Q: What surface of the target does the binder cover?

A: The target is a carrier domain-containing protein from unclassified Verrucomicrobiota. The binder, a nanobody, covers two helical stretches and neighbouring loops, where hydrophobic side chains lie among acidic ones. All structures and binding effects here are computed rather than measured.

Q: Here is the target: MTNTAQRVRELAAEEFQVSANEVQPTSGPEDIKGWDSTAHMRLMARIEETFSVSLDIEEIVEMVTIQAIIDTIKAKIGKS

And here is the starting nanobody, our first baseline: EVQLVESGGGLVQAGGSLRLSCVASGIITDGNLMAWYRQPPGNERDWVATIYKSFIMLADSVKGRFTVSRDNAKNTLYLQMNSLEPEDTATYYCWDNQRKIWGQGTLVTVSS

The predicted pose of the binder on its target:
Amino acid sequence: MTNTAQRVRELAAEEFQVSANEVQPTSGPEDIKGWDSTAHMRLMARIEETFSVSLDIEEIVEMVTIQAIIDTIKAKIGKS
Amino acid sequence: EVQLVESGGGLVQAGGSLRLSCVASGIITDGNLMAWYRQPPGNERDWVATIYKSFIMLADSVKGRFTVSRDNAKNTLYLQMNSLEPEDTATYYCWDNQRKIWGQGTLVTVSS
């Protein structure tokens, strides 16, 4: 099983068009050039599909670091 | 202890503009994710806009019409609302995500 953190980094690298090395847990939009609002929303859709979770808009708009994304997904999976 | 106070609401005709302010009684920085929400009469609170450092997200229903900004020196968050429509009628609330606090709200009424 690919751990959640590794999968999130891979999805983010793909959506933001950067290498996985540029995606760190502390990374946010100011750290990753391709992280604009359109890419953010696309990543959220990919996350819902990949992890079979449902994200509320209130959650989506607060997930502004890679670590926040990972933590939210882990909480959603742990409740399923 | 920290409070958020919204102002700038009022009655405006459709097509008009308003600028809302949210003044914090404590220091806010770029590390504070701040947001605007609105609650239409008889409905639940809906997300409108988020600002985190230079990163801005807007709800699809307000893109191209609303902008959000902040002035950290004044501990103030702004919402510029243009091309207002009757469905924009709501009480507008400021949200500080770090502190998990809401403002008291400011009423915006858009008449047709």

A: Numbering is sequential along each chain, without an antibody scheme, and every mutation is in the nanobody.

Q: Phe55, in CDR2, rests against target Pro29, Trp35, Asp36, Ser37, His40 and Val64. Claim: Phe55Lys and the baseline bind about equally. True or false?

A: False; the variant is predicted to bind far worse, with no reliable pose. A flexible, charged chain probably cannot fill this pocket as the flat ring does.

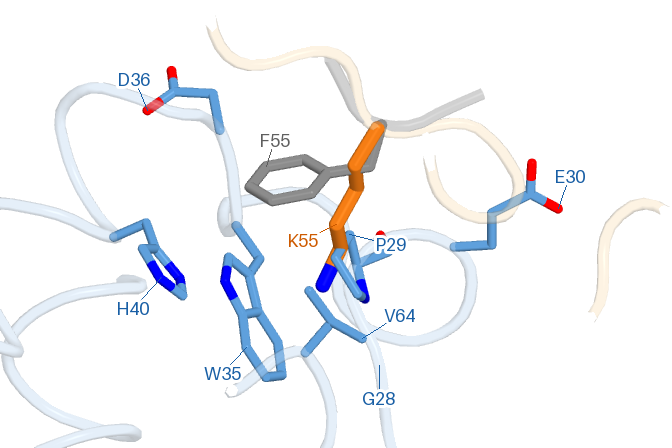
Phe55Lys overlaid on the baseline pose near target Pro29, Trp35 and His40, with the old side chain gray, the new one orange and target residues blue. These views use one predicted model apiece and draw its polar contacts as dashes; the discussion ignores those that don't recur across predictions.

Q: In CDR2, Tyr52 touches target Val64, and Met57 touches target Ser37, His40 and Val61. With Tyr52Pro/Met57Phe, is binding tightened or loosened?

A: Greatly loosened, by the look of the prediction, and the placement becomes uncertain. Proline may distort the loop or phenylalanine crowd the target; their effects cannot be separated.

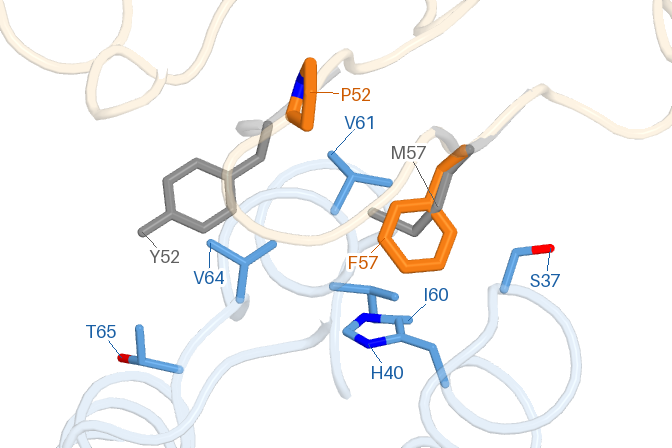
Tyr52Pro/Met57Phe overlaid on the baseline pose near target His40, Val61 and Val64.

Q: Also in CDR2, Ser54 has no stable contact and Ile56 grazes target Ser37. Does Ser54Thr/Ile56Tyr compromise binding?

A: Yes, severely, in the prediction. Thr54 still makes no lasting contact and Tyr56 still grazes Ser37, so the contacts leave the loss unexplained.

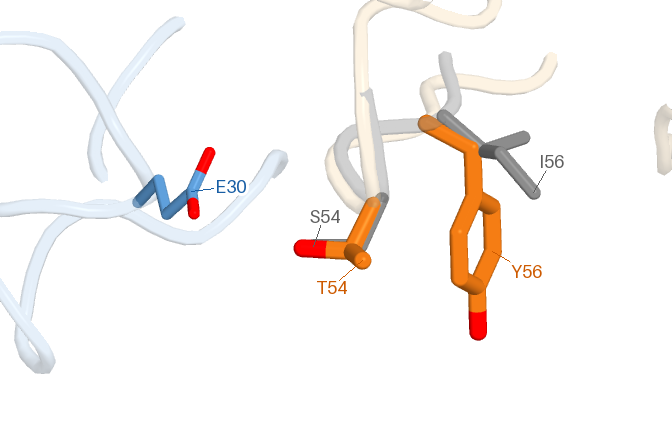
Ser54Thr/Ile56Tyr with target Glu30.

Q: Asn97, in CDR3, lies against target Glu62. Claim: Asn97Ile binds about as well as the baseline. True or false?

A: False; predicted binding is much worse. Ile97 still meets Glu62, but the nanobody's Trp95 loses its hydrogen bond to that glutamate. The branched side chain may disturb their alignment.

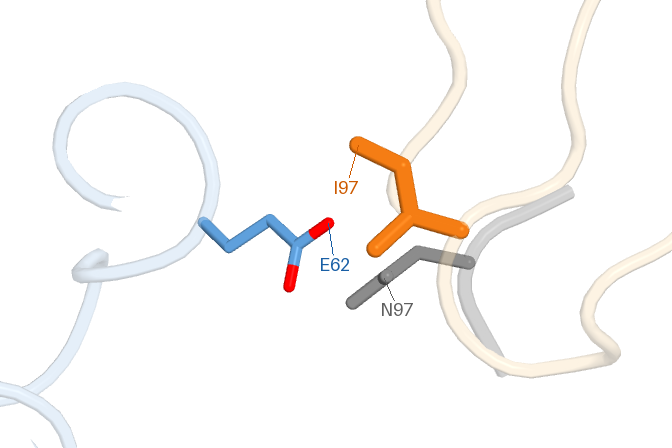
Asn97Ile with target Glu62.

Q: With Asn97Asp, at that same contact with Glu62, is binding tightened or loosened?

A: Sharply loosened, as modelled, with no dependable pose. Aspartate is nearly asparagine's shape, so repulsion from the negative Glu62 is the likely cause.

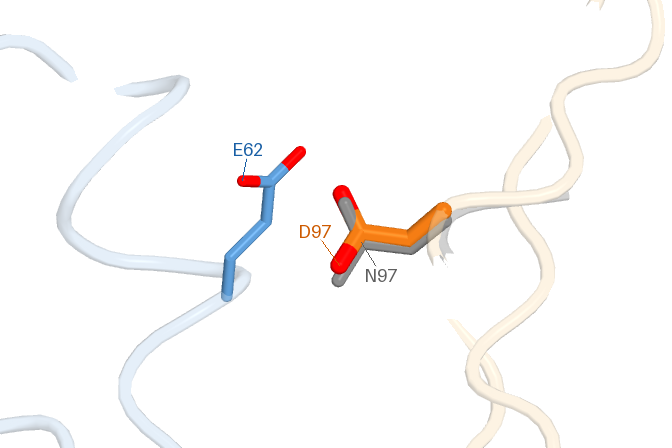
Asn97Asp overlaid on the baseline pose beside target Glu62.

Q: Ser54 has no regular partner, and CDR3's Lys100 only brushes target Glu62. Does Ser54Asn/Lys100Thr compromise binding?

A: No, it is predicted to match the baseline, which stays. Neither new residue holds a contact, suggesting that the lysine's light touch contributes little.

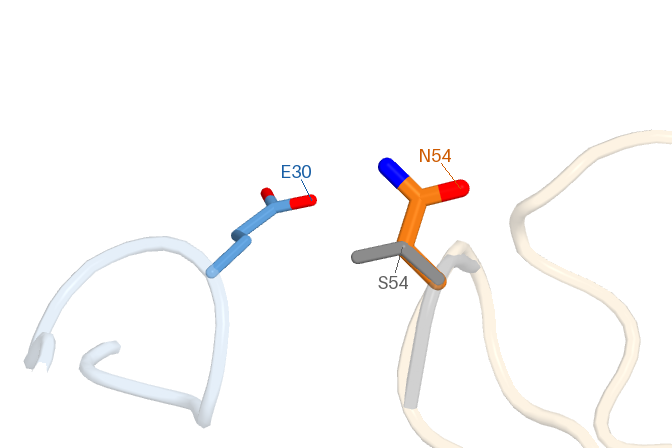
Ser54Asn from the Ser54Asn/Lys100Thr design, with target Glu30.

Q: Phe55 sits in the pocket by target Trp35, and Asn97 against target Glu62. Claim: Phe55Pro/Asn97Tyr and the baseline bind about equally. True or false?

A: False; computed binding is far worse, and no convincing pose emerges. Proline removes the ring and constrains the backbone, a plausible cause, though Tyr97 may contribute.

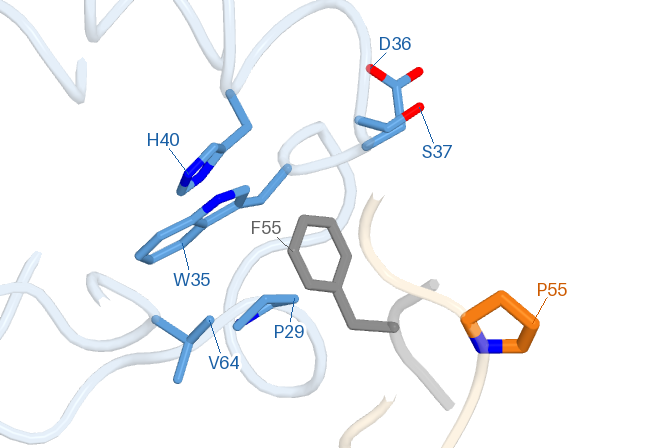
Phe55Pro from the Phe55Pro/Asn97Tyr design, overlaid on the baseline pose near target Trp35, His40 and Val64.

Q: Gly31, in CDR1, has no steady contact, while Met57 meets target Ser37, His40 and Val61. With Gly31Ser/Met57Leu, is binding tightened or loosened?

A: Seemingly neither, in the prediction, so the baseline stands. Ser31 finds no partner, and Leu57 keeps methionine's neighbours, as a similarly sized hydrophobic residue might.

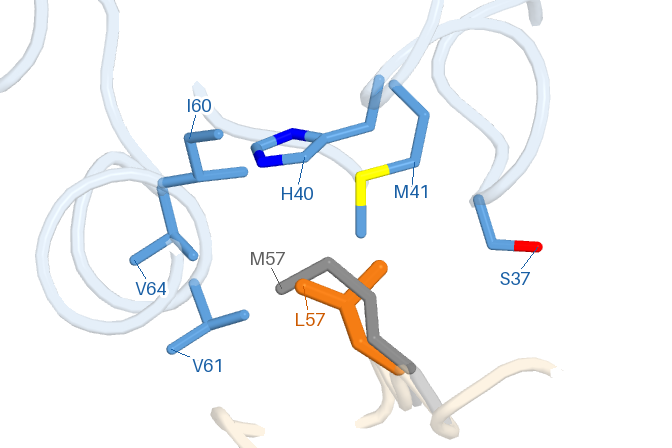
Met57Leu from the Gly31Ser/Met57Leu design, near target Ser37, His40 and Val61.

Q: Phe55Tyr adds a hydroxyl to the ring lying by target Pro29 and Trp35. Does it compromise binding?

A: Yes, it is predicted to compromise it heavily, leaving no trustworthy pose. The pocket may lack room or a hydrogen-bond partner for that hydroxyl.

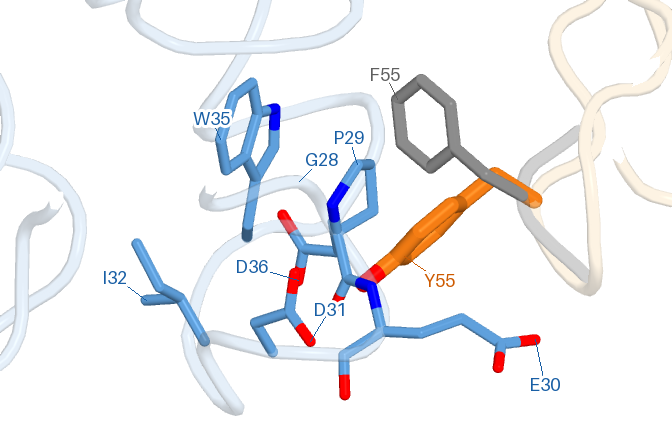
Phe55Tyr overlaid on the baseline pose near target Pro29, Glu30 and Trp35.

Q: Back to Asn97, beside target Glu62. Claim: Asn97Tyr alone binds about as well as the baseline. True or false?

A: False; it is expected to bind worse. Tyr97 keeps the contact, but its bulk perhaps fits poorly. The loss is milder than with Phe55Pro/Asn97Tyr, which implicates the proline in that design.

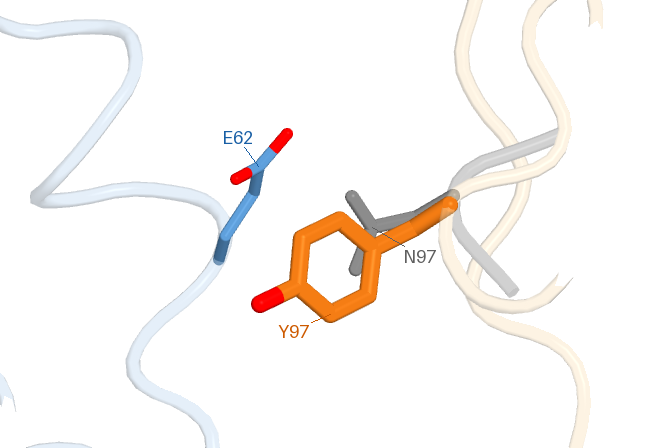
Asn97Tyr with target Glu62.

Q: Ser54 lacks a stable contact, and Phe55 occupies the pocket by target Trp35 and His40. With Ser54Ile/Phe55Trp, is binding tightened or loosened?

A: Much loosened, by the look of the model, and the pose is unresolved. Tryptophan may be too large, although Ile54 could also be responsible.

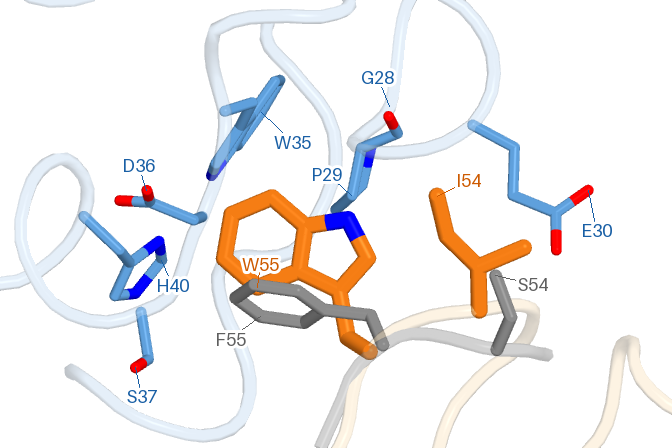
Ser54Ile/Phe55Trp overlaid on the baseline pose near target Pro29, Trp35 and His40.

Q: Leu58, in CDR2, makes no lasting contact with the target. Does Leu58Tyr compromise binding?

A: No, predicted binding is about level, and the baseline is retained. Tyr58 makes none either, presumably because this position lies outside the interface.

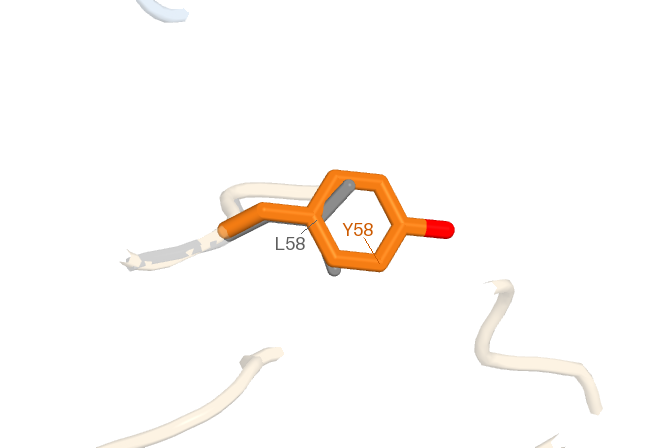
Leu58Tyr, with no target residue close enough to draw.

Q: Met57 touches target Ser37, His40 and Val61. Claim: Met57Leu alone and the baseline bind about equally. True or false?

A: False; the variant is predicted to bind better and becomes the baseline. Leu57 keeps those contacts and also reaches target Met41. Its less flexible, branched shape may fit more snugly, and Gly31Ser apparently offset that benefit earlier.

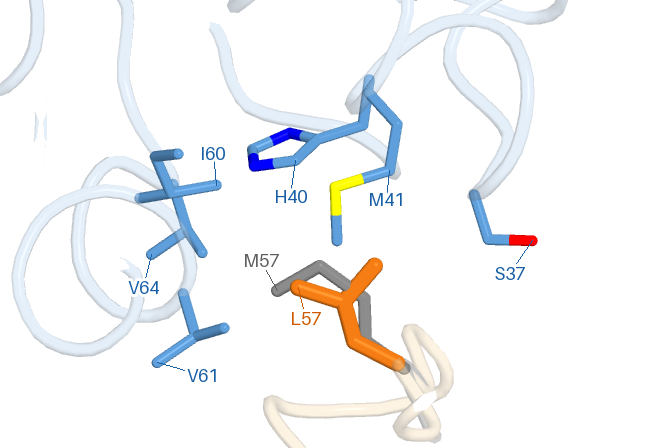
Met57Leu near target Ser37, His40, Met41 and Val61.

Q: Neither Thr29 in CDR1 nor Arg99 in CDR3 has a steady target contact. With Thr29Glu/Arg99Asn, is binding tightened or loosened?

A: Tightened, going by the prediction, so both join Leu57 in the baseline. Neither gains a contact, leaving the improvement unexplained and neither mutation individually creditable.

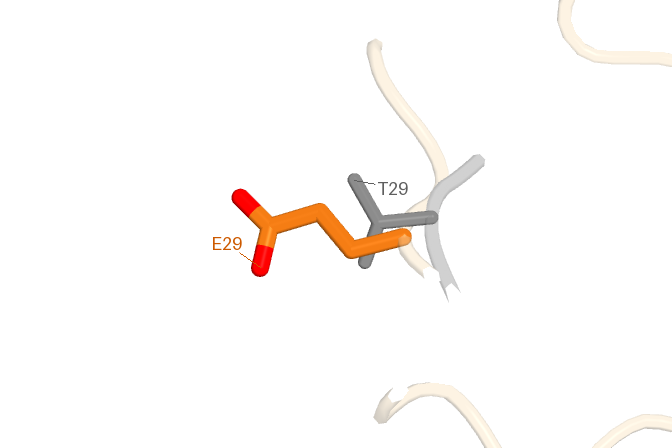
Thr29Glu from the Thr29Glu/Arg99Asn design, with no target residue close enough to draw.

Q: Thr50, in CDR2, lightly touches target Val61. Does Thr50Tyr compromise binding?

A: Yes, the computed loss is large, with no credible pose. A big ring probably cannot fit where threonine already reaches the target.

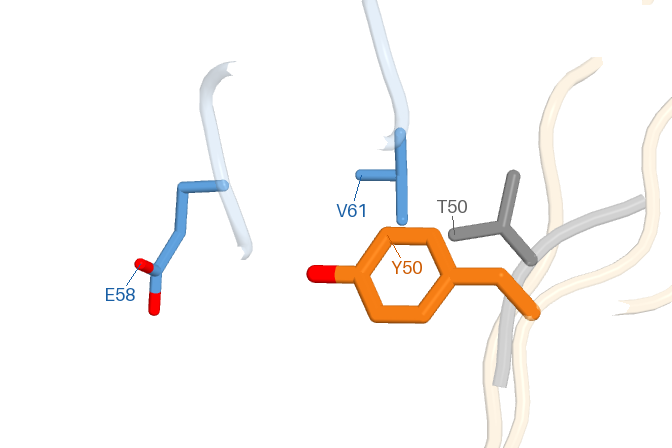
Thr50Tyr overlaid on the baseline pose near target Glu58 and Val61.

Q: In this baseline, CDR2's Lys53 forms a salt bridge with target Glu30, and Asn97 rests on target Glu62. Claim: Lys53Tyr/Asn97Ala binds about equally. True or false?

A: False; predicted binding is better, and both are carried forward. Tyr53 lies against Glu30 without the salt bridge, while Ala97 only skims Glu62. Ring packing may replace the charge pair, or alanine may leave Glu62 room to meet Trp95; neither mutation is tested alone.

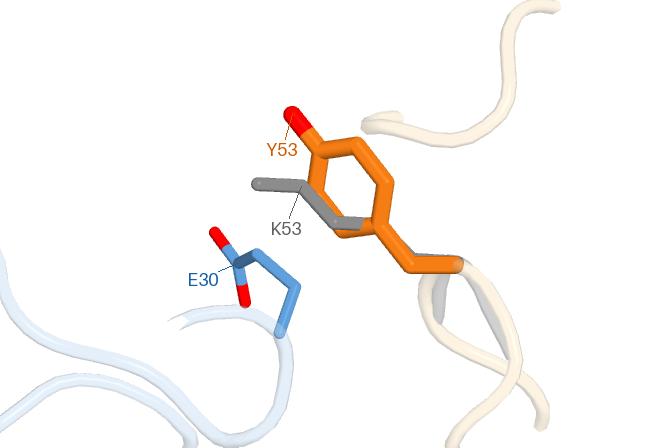
Lys53Tyr from the Lys53Tyr/Asn97Ala design, with target Glu30.

Q: Leu33, in CDR1, contacts target Glu62 and Val64, and Ile56 grazes target Ser37. With Leu33Trp/Ile56Leu, is binding tightened or loosened?

A: Strongly loosened, as predicted, with no well-defined pose. Tryptophan may overfill leucine's space, but Leu56 could share the blame.

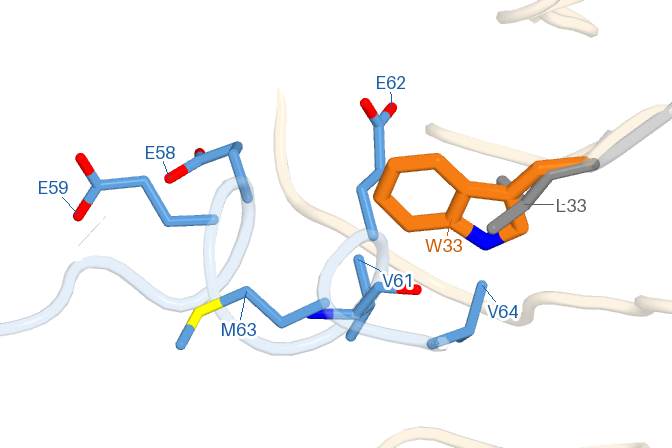
Leu33Trp from the Leu33Trp/Ile56Leu design, overlaid on the baseline pose near target Val61, Glu62 and Val64.

Q: Which design is best overall?

A: Thr29Glu/Lys53Tyr/Met57Leu/Asn97Ala/Arg99Asn, which has a confidently modelled interface and is predicted to bind far better than the start: EVQLVESGGGLVQAGGSLRLSCVASGIIEDGNLMAWYRQPPGNERDWVATIYYSFILLADSVKGRFTVSRDNAKNTLYLQMNSLEPEDTATYYCWDAQNKIWGQGTLVTVSS

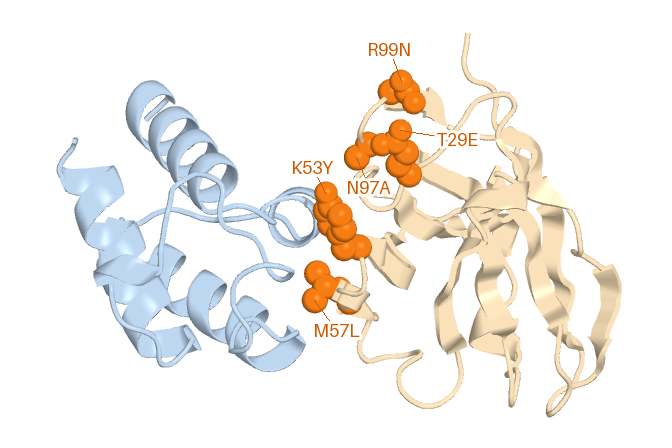
The final complex, with the target pale blue, the nanobody pale orange and side chains that differ from the start as orange spheres.

Q: What does this target want from a binder?

A: The predictions favor closely fitted hydrophobic packing. They favor phenylalanine at binder position 55, in the pocket by target Pro29, Trp35 and His40, and leucine at 57, against target Ser37, His40 and Val61. Leu57's extra contact with Met41 is absent from the final model, so it may not be essential.

Around these, the binder's Leu33 meets target Glu62 and Val64, and its Tyr52 meets target Pro29 and Val64. Framework Tyr37 covers target Glu58, framework Trp47 covers target Ile57 and Val61, and Trp95 hydrogen-bonds to target Glu62, though these three are never varied. Tyrosine at 53, against target Glu30, and a small, neutral alanine at 97 are favored as a pair.

The predictions disfavor replacing Phe55, even with tyrosine, placing a large ring at 50, and putting negative charge or bulk at 97. Tryptophan at 33, proline at 52, phenylalanine at 57 and changes at 56 also warrant caution, though each appears only alongside another mutation.